Fitting an antibody to Helicobacter dihydroneopterin aldolase/epimerase

How does an antibody fit a surface where acidic, basic and oily side chains lie close together? Covering the oily groups is favorable, but any charge stripped of water along the way needs a new partner. That is the problem posed by a site of helices and loops on the target, a dihydroneopterin aldolase/epimerase domain-containing protein from Helicobacter. All structures and binding outcomes here are computed, not measured.

Target sequence: MEQITLHIENLTFEAIIGILECERLNPQKILVEAHITYTYQSEHYLDYVLISEIIRHHLQTKTYELLESALIDIIDDLKAQFNTITCITLCIKKPDILAPLVVGASVTKTF

Starting antibody Fv: VH: EVTLKESGPALVKPTQTLTLTCTFSGFSPSPSDRDIGWIRQPPGKALEWLANIWSMGQKDYNPSLKNRLTISKDTSKNQVVLTMTNMDPVDTATYYCARVRGLAYDVWGQGTMVTVSS VL: DIQMTQSPSSLSASVGDRVTITCLASEDIGLFLAWYQQKPGKAPKLLIYAASYLQSGVPSRFSGSGSGTDYTLTISSLQPEDFATYYCQQLYSAPFTFGGGTKVEIK

Predicted starting complex, target first:
Amino acid sequence: MEQITLHIENLTFEAIIGILECERLNPQKILVEAHITYTYQSEHYLDYVLISEIIRHHLQTKTYELLESALIDIIDDLKAQFNTITCITLCIKKPDILAPLVVGASVTKTF
Amino acid sequence: EVTLKESGPALVKPTQTLTLTCTFSGFSPSPSDRDIGWIRQPPGKALEWLANIWSMGQKDYNPSLKNRLTISKDTSKNQVVLTMTNMDPVDTATYYCARVRGLAYDVWGQGTMVTVSS
Amino acid sequence: DIQMTQSPSSLSASVGDRVTITCLASEDIGLFLAWYQQKPGKAPKLLIYAASYLQSGVPSRFSGSGSGTDYTLTISSLQPEDFATYYCQQLYSAPFTFGGGTKVEIK
């Protein structure tokens, strides 16, 4: 059995996210990075494309207010869907709202 | 451990408003455990999606039933409420609530039969 | 709205048969396709999510395949408890529409 970490970097798209009035009304570019560690055995691998699409779908569908809520919700959903996951680091950044300052949040959760 | 149960009237007269309540338990603190949808099934017919309410309060409705549906959530009571106005005999169906988790409805209530008749 | 066309609407099969049910989406839905089993008088039960991923507790004789617009549910060796109606559902965009159902009956 091996512990494999998937790297998802530079996942970029527009979403409604944040608490500011302009953020509630207008999509903004977000930058997402994820590192997902799982137990690999018997050729059972996790699909980067599927995981990236799940992350994107959550962020574009649920119009989160707090970054912290988005991080926790997505991590818990990924673990529930893929029970071989042992660790997730997820980072969401808002590069434009305070440009040139890039703000964001991240969470690492071990299972 | 997540469980859902529908409640509401078994019989409704045409033109009346139907109010259905989904009560849920066994949920974790995760916001996504409270992403709830409603689906109905007329006797002998296919499933029809009605509405979702997401943990952050966003709502999606079936546009074919536009302006007749309202979905709301009372987190203090662990309840989601569906209201459907101007009921008609064609709305006779079993109504289900279900948890949507990312990519599917993975936990369903047992359903409640609603008959619309004079 | 994304229409889901399911075929056949019904089929008859014997225990041990391989059963194939198809679902066609009116536009590309990627991986956002679920399959459900429903027995009379019961709520639907999730079988397959994300087109091909087996829900926990579902027997391995069930499998899903497809992408884009064409999706297939396969039961490799039909068992007595598999006589039911099967539905596909797209979860790509609201309204999250279901297929018309496929009733699998004993021959």

H: and L: mark the binder's heavy and light chains, and target residues have no prefix. Numbering is sequential along each chain. Each round makes one or more swaps in the working design, the best so far, and is judged against it.

1. Q: Would you expect H:Met56→Arg to help this binder engage the target? A: Yes, it is predicted to help. In the binding loop CDR-H2, methionine rests against Tyr64. Arginine keeps that contact, reaches Ser69 and forms a salt bridge with Asp73. That acid also gains a hydrogen bond from H:Ser55, loses one from the H:Ser32 backbone, and no longer sits near the like charge of H:Asp35. Better charge pairing plausibly explains the gain, and the swap enters the working design.

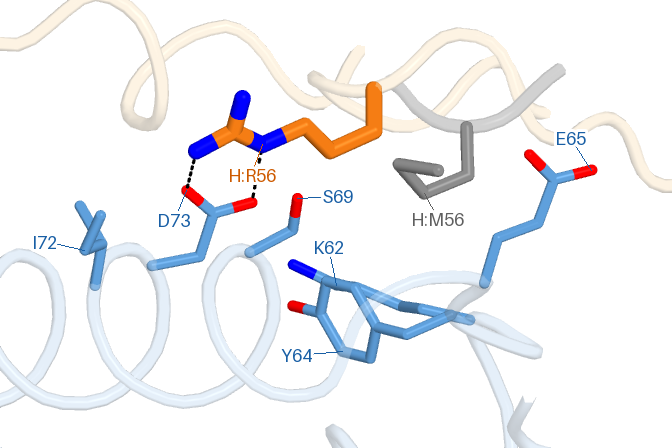
H:Met56→Arg near Tyr64, Ser69 and Asp73, with the old side chain gray, the new one orange and target residues blue. The close-ups each come from a single predicted structure, whose polar contacts are dashed; the text goes by what most predictions agree on, which may be fewer bonds.

2. Q: Does the H:Arg101→Tyr variant represent an improvement in binding? A: No, it is a predicted regression. In the working design, this CDR-H3 arginine only grazes Asp77, Ala80 and Gln81. Tyrosine settles against Gln81, but the H:Ser55 bond to Asp73 and the L:Leu31 contact with Glu53 disappear. A positive charge near Asp77 may be useful even without close contact. Arginine stays.

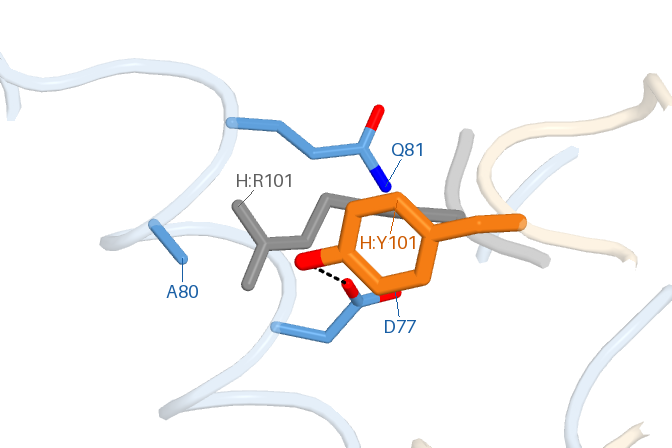
H:Arg101→Tyr beside Asp77, Ala80 and Gln81.

3. Q: In which direction does H:Arg56→His push binding? A: Downward, by prediction. Histidine lies against Lys62 and hydrogen-bonds to its backbone, giving up arginine's contacts with Tyr64, Ser69 and Asp73. H:Ser55 also loses its bond to Asp73. The shorter, mostly neutral ring seems to offer too little in return, so the swap is dropped.

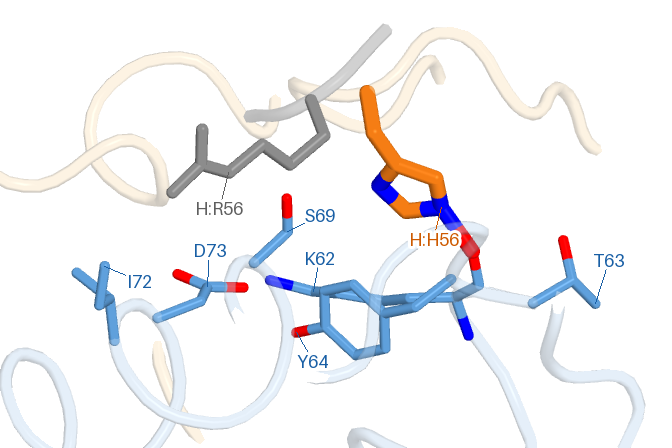
H:Arg56→His among Lys62, Tyr64, Ser69 and Asp73.

4. Q: Should H:Ser55→Pro + L:Phe32→Leu be avoided? A: Yes, predicted binding drops sharply. Beforehand, the CDR-H2 serine hydrogen-bonds to Asp73 and the CDR-L1 phenylalanine leans on His57. The variant cannot be placed reliably on the target, so its contacts are unknown. Proline removes a hydroxyl and constrains the backbone, while leucine removes an aromatic face, but neither can be blamed separately. Both are discarded.

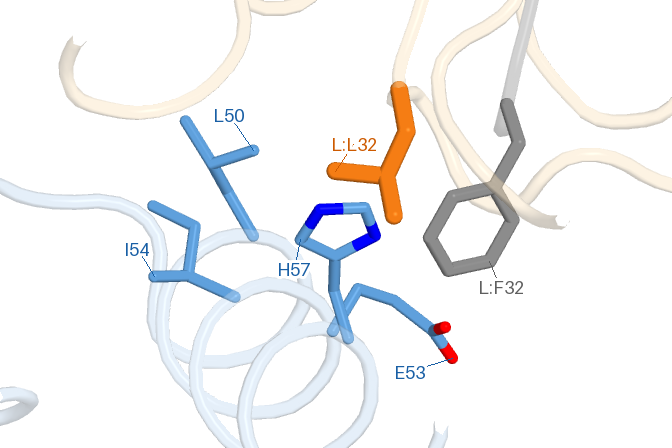
L:Phe32→Leu with Leu50, Glu53, Ile54 and His57.

5. Q: Is binding lower or higher after H:Trp54→Met + H:Arg101→Phe? A: Much lower, as modelled. The CDR-H2 tryptophan lies against Lys62, while the arginine skims Asp77, Ala80 and Gln81. No trustworthy arrangement of the complex emerges after the swaps. Losing the broad ring, the positive charge or both could be responsible. The working design stands.

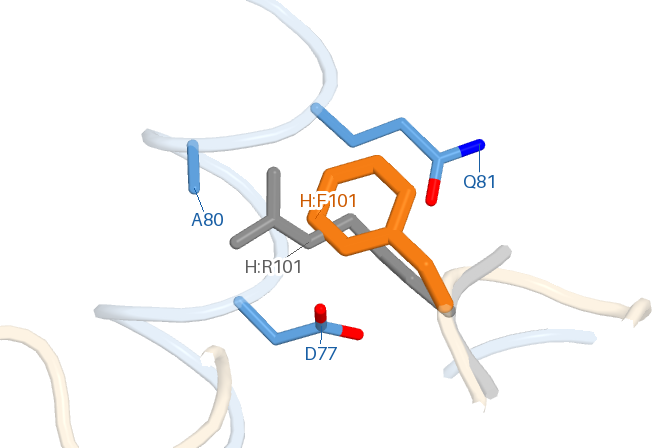
H:Arg101→Phe near Asp77, Ala80 and Gln81, with the variant overlaid on the earlier design's pose.

6. Q: Would you expect H:Gly102→Ile + L:Tyr53→Arg to aid engagement? A: No, computed engagement seems unaffected. In CDR-H3, glycine scarcely reaches Gln81, whereas isoleucine nestles against Ile54, His57 and His58. In CDR-L2, arginine replaces tyrosine's hydrogen bond to Asp47 with a salt bridge and still touches Leu50. Other contacts form, but H:Ser55 releases Asp73 and H:Leu103 leaves His57. Gains and losses may cancel, and neither swap is kept.

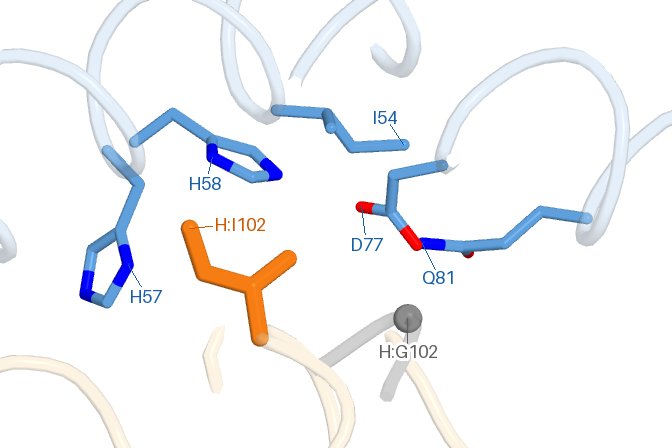
H:Gly102→Ile near Ile54, His57, His58 and Gln81, with the old binder overlaid on the new pose.

7. Q: Is the H:Asp35→Glu variant an improvement? A: No; predicted binding is neither better nor worse. Either acid at this CDR-H1 position forms a salt bridge with Lys62, and no other contact changes. The flexible lysine probably accommodates the extra methylene group. Aspartate remains.

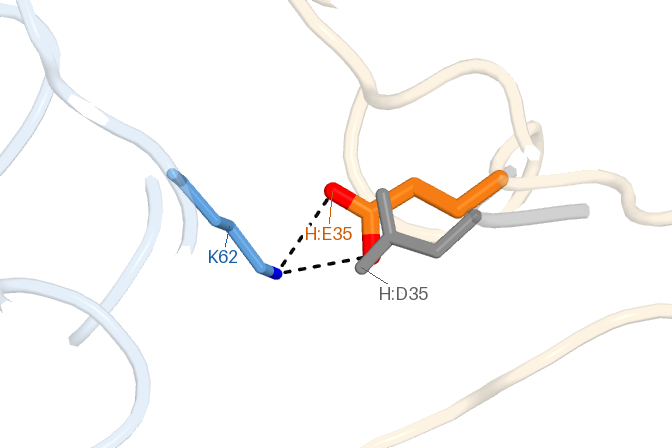
H:Asp35→Glu next to Lys62.

8. Q: Which way does L:Tyr53→Leu move binding? A: Downward, the calculation suggests. Leucine preserves the oily contact with Leu50 but has no hydroxyl to bond with Asp47. Since arginine also pairs with that acid and is tolerated in round 6, albeit alongside another swap, this position appears to need a polar partner for Asp47. Tyrosine is retained.

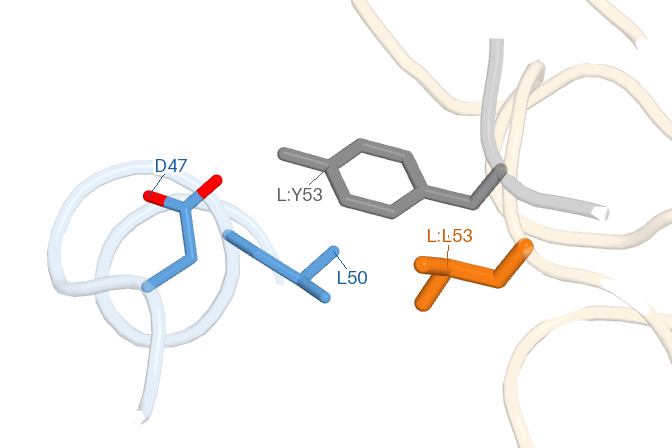
L:Tyr53→Leu beside Asp47 and Leu50.

9. Q: Should H:Gly102→Ser + L:Phe32→Gly be avoided? A: No, it boosts predicted binding. Serine turns a glancing contact with Gln81 into a hydrogen bond, while the light-chain glycine gives up His57 and finds no stable partner. H:Ser30 gains a bond to Asp77, as H:Ser55 loses Asp73 and H:Leu103 loses Ile54. The added hydroxyl, the room left by the ring, or both may help. Both swaps join the working design.

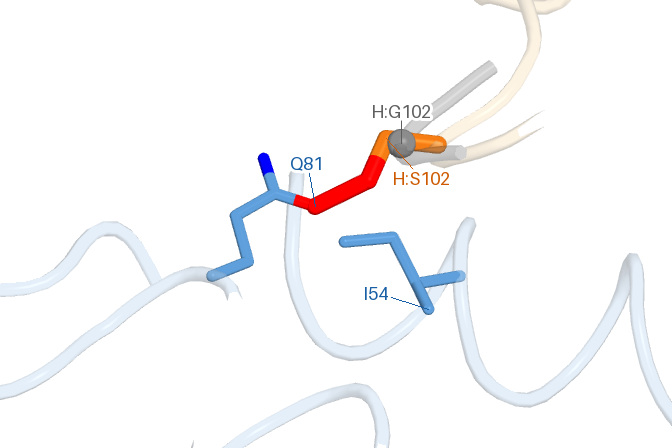
H:Gly102→Ser near Ile54 and Gln81.

10. Q: Is binding lower or higher after L:Ala50→Asp + L:Tyr92→Phe? A: Far lower, by prediction. In CDR-L2, alanine brushes Leu50, whereas aspartate brushes Ile54 and Gln81. In CDR-L3, tyrosine's contact with target Arg56 gives way to a bond from phenylalanine's backbone to Thr61. The binder shifts, making new contacts but detaching H:Ser30 and H:Pro31. A charge beside oily residues may be costly, though the lost hydroxyl could also matter. Neither swap is kept.

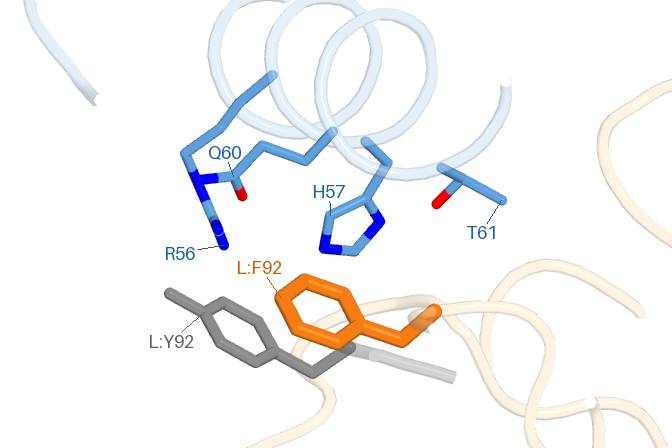
L:Tyr92→Phe among target Arg56, His57, Gln60 and Thr61.

11. Q: Would you expect H:Trp54→His to help engagement? A: No, it is expected to hinder it severely. Tryptophan spans Thr61 and Lys62, but histidine reaches only Lys62. In CDR-H1, H:Ser30 and H:Ser32 lose hydrogen bonds to Asp77, and H:Pro31 leaves Asp73. The larger ring probably both covers the target and steadies the neighboring loop, and it stays.

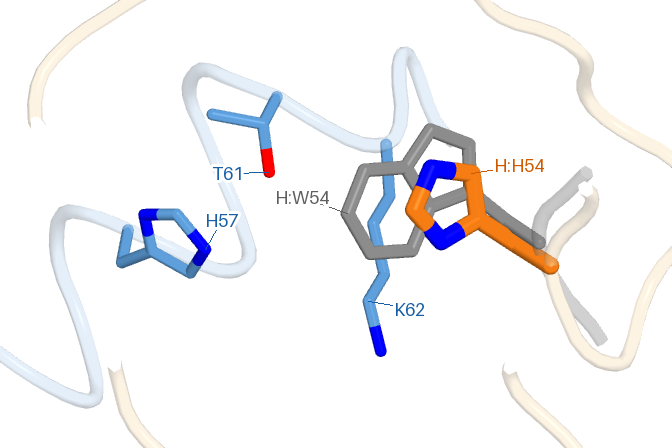
H:Trp54→His beside His57, Thr61 and Lys62.

12. Q: Does H:Pro31→Thr + H:Gly57→Asp represent an improvement? A: No; modelled binding is about the same. The CDR-H1 proline touches Asp73 and Asp76, while threonine makes no lasting contact. Position H:57, in CDR-H2, has no steady partner either way. H:Ser55 regains its bond to Asp73 as H:Ser30 loses Asp77, perhaps an even trade. The working design is unchanged.

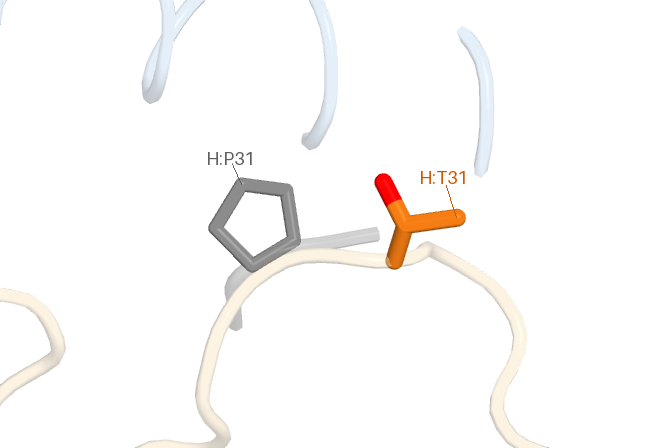
H:Pro31→Thr, with the old binder overlaid on the new pose and no target residue near enough to draw.

13. Q: In which direction does H:Ser32→Tyr + H:Arg56→His push binding? A: Downward, as computed. The CDR-H1 serine hydrogen-bonds to Lys62 and Asp77, whereas bulky tyrosine merely grazes Asp73 and Asp76. Histidine keeps Tyr64 and bonds to the Lys62 backbone but forfeits the Asp73 salt bridge. H:Ser30 and H:Pro31 also lose contacts. Histidine alone is unfavorable in round 3, so tyrosine's share is uncertain. Both are dropped.

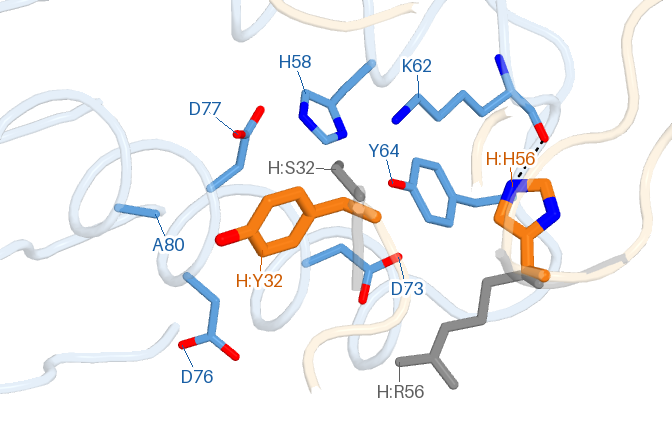
H:Ser32→Tyr + H:Arg56→His with Lys62, Tyr64, Asp73, Asp76 and Asp77.

14. Q: Should H:Arg56→Ser be avoided? A: Not necessarily; it is predicted to be neutral. Serine loses Ser69 and the Asp73 salt bridge, keeps Tyr64 and bonds to the Lys62 backbone, much like histidine. Here, however, H:Ser55 and the H:Ser32 backbone bond to Asp73, and H:Gln58 bonds to Thr63. These gains may offset both the missing bridge and contacts lost at Asp76 and Asp77. Arginine is carried forward.

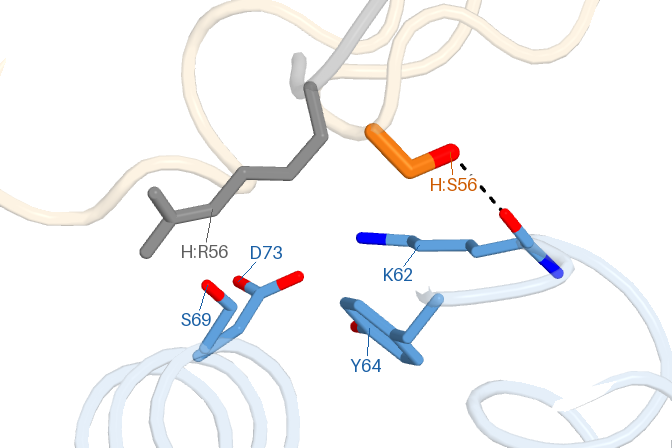
H:Arg56→Ser among Lys62, Tyr64, Ser69 and Asp73.

15. Q: Is binding lower or higher after H:Pro31→Gly? A: Neither; the prediction is essentially the same. Glycine gives up proline's contacts with Asp73 and Asp76, and both flanking serines lose hydrogen bonds to Asp77. The contacts do not explain why this costs so little, though round 12 also suggests the ring is dispensable. The swap is not adopted.

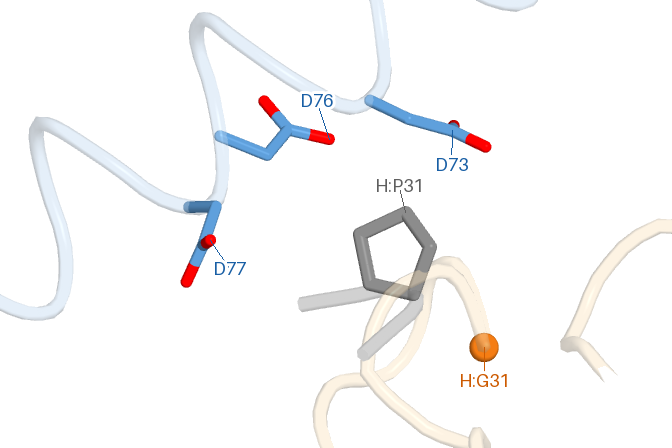
H:Pro31→Gly near Asp73, Asp76 and Asp77.

16. Q: Would you expect H:Trp54→Gln to help the binder engage? A: No, predicted engagement suffers greatly. Like histidine, glutamine holds Lys62 but misses Thr61, and H:Ser30 and H:Pro31 again lose contacts. New contacts from H:Arg56 to Asp73 and H:Gln58 to Thr63 apparently cannot replace a broad aromatic surface. Tryptophan stays.

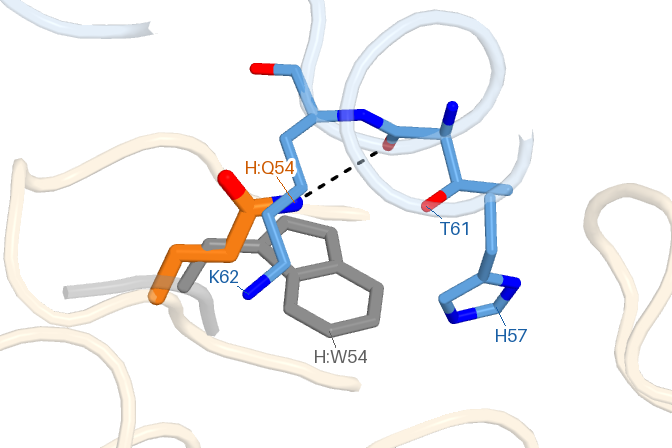
H:Trp54→Gln beside His57, Thr61 and Lys62.

17. Q: Does the H:Ser32→Arg variant improve binding? A: No, it is a computed regression. Arginine forms a salt bridge with Asp76 but abandons serine's hydrogen bonds to Lys62 and Asp77. L:Leu31 picks up Val49, while H:Ser30 and H:Pro31 lose their hold on the acidic helix. A long side chain may disturb the close fit despite its complementary charge. Serine remains.

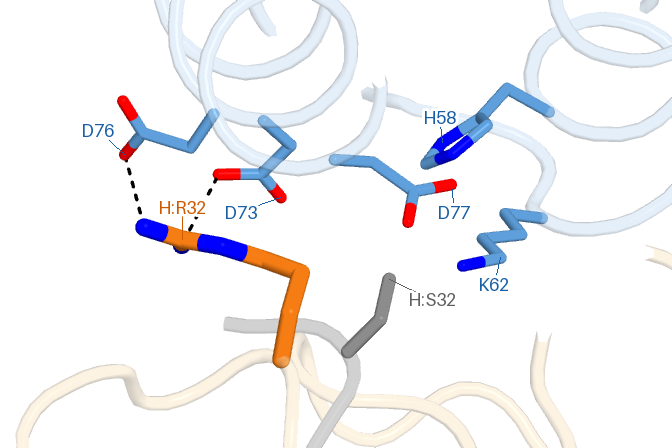
H:Ser32→Arg with Lys62, Asp73, Asp76 and Asp77.

18. Q: In which direction does H:Leu103→Pro push binding? A: Upward, by prediction. Leucine in CDR-H3 touches His57, and proline adds Glu53. H:Ser102 trades a hydrogen bond to Gln81 for one to His57, H:Arg101 settles against Gln81, and H:Trp54 bonds to the Thr61 backbone, although CDR-H1 loses contacts with Asp76 and Asp77. Proline may hold the loop in a shape that suits its neighbors. The swap is kept.

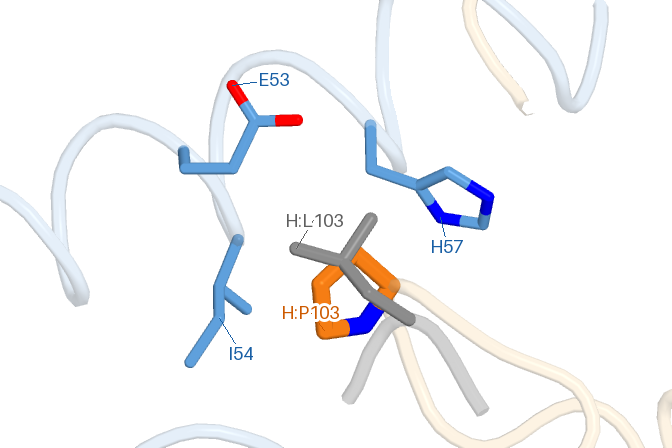
H:Leu103→Pro beside Glu53, Ile54 and His57.

The best design overall carries H:Met56→Arg + H:Gly102→Ser + H:Leu103→Pro + L:Phe32→Gly. It is predicted to bind far better than the start, and its interface is modelled with confidence.

Final sequence: VH: EVTLKESGPALVKPTQTLTLTCTFSGFSPSPSDRDIGWIRQPPGKALEWLANIWSRGQKDYNPSLKNRLTISKDTSKNQVVLTMTNMDPVDTATYYCARVRSPAYDVWGQGTMVTVSS VL: DIQMTQSPSSLSASVGDRVTITCLASEDIGLGLAWYQQKPGKAPKLLIYAASYLQSGVPSRFSGSGSGTDYTLTISSLQPEDFATYYCQQLYSAPFTFGGGTKVEIK

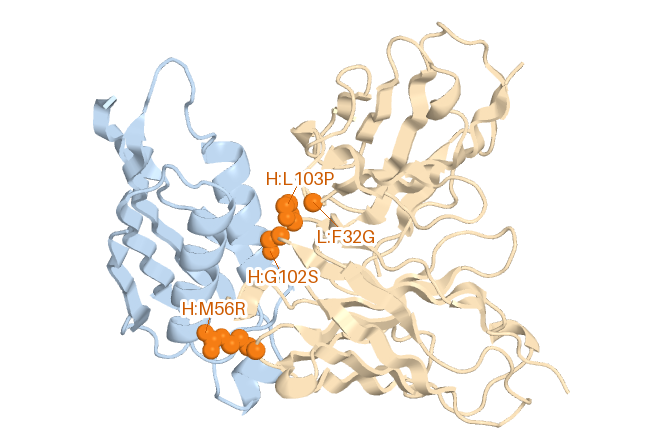
The whole final complex, with the target pale blue, the binder pale orange and side chains that differ from the start as orange spheres.

What does this target want from a binder? The predictions favor a broad aromatic ring, tryptophan, at H:54 over Thr61 and Lys62, with either acid at H:35 to pair with the lysine. At H:56 they favor arginine reaching Asp73, though serine does about as well, apparently because neighbors take over that acid.

In CDR-H3, they favor arginine over tyrosine at H:101 and proline at H:103 against Glu53 and His57. Between these, a small polar serine at H:102 bonds to His57, His58, Lys62 and Gln81, though its benefit is seen only together with glycine at L:32. Position L:53 does best with a side chain that both covers Leu50 and offers Asp47 a polar partner.

The predictions argue against shrinking H:54, placing histidine at H:56, putting bulky residues at H:32 or making L:53 purely oily. They also strongly disfavor H:Ser55→Pro + L:Phe32→Leu and L:Ala50→Asp + L:Tyr92→Phe, each judged only as a pair.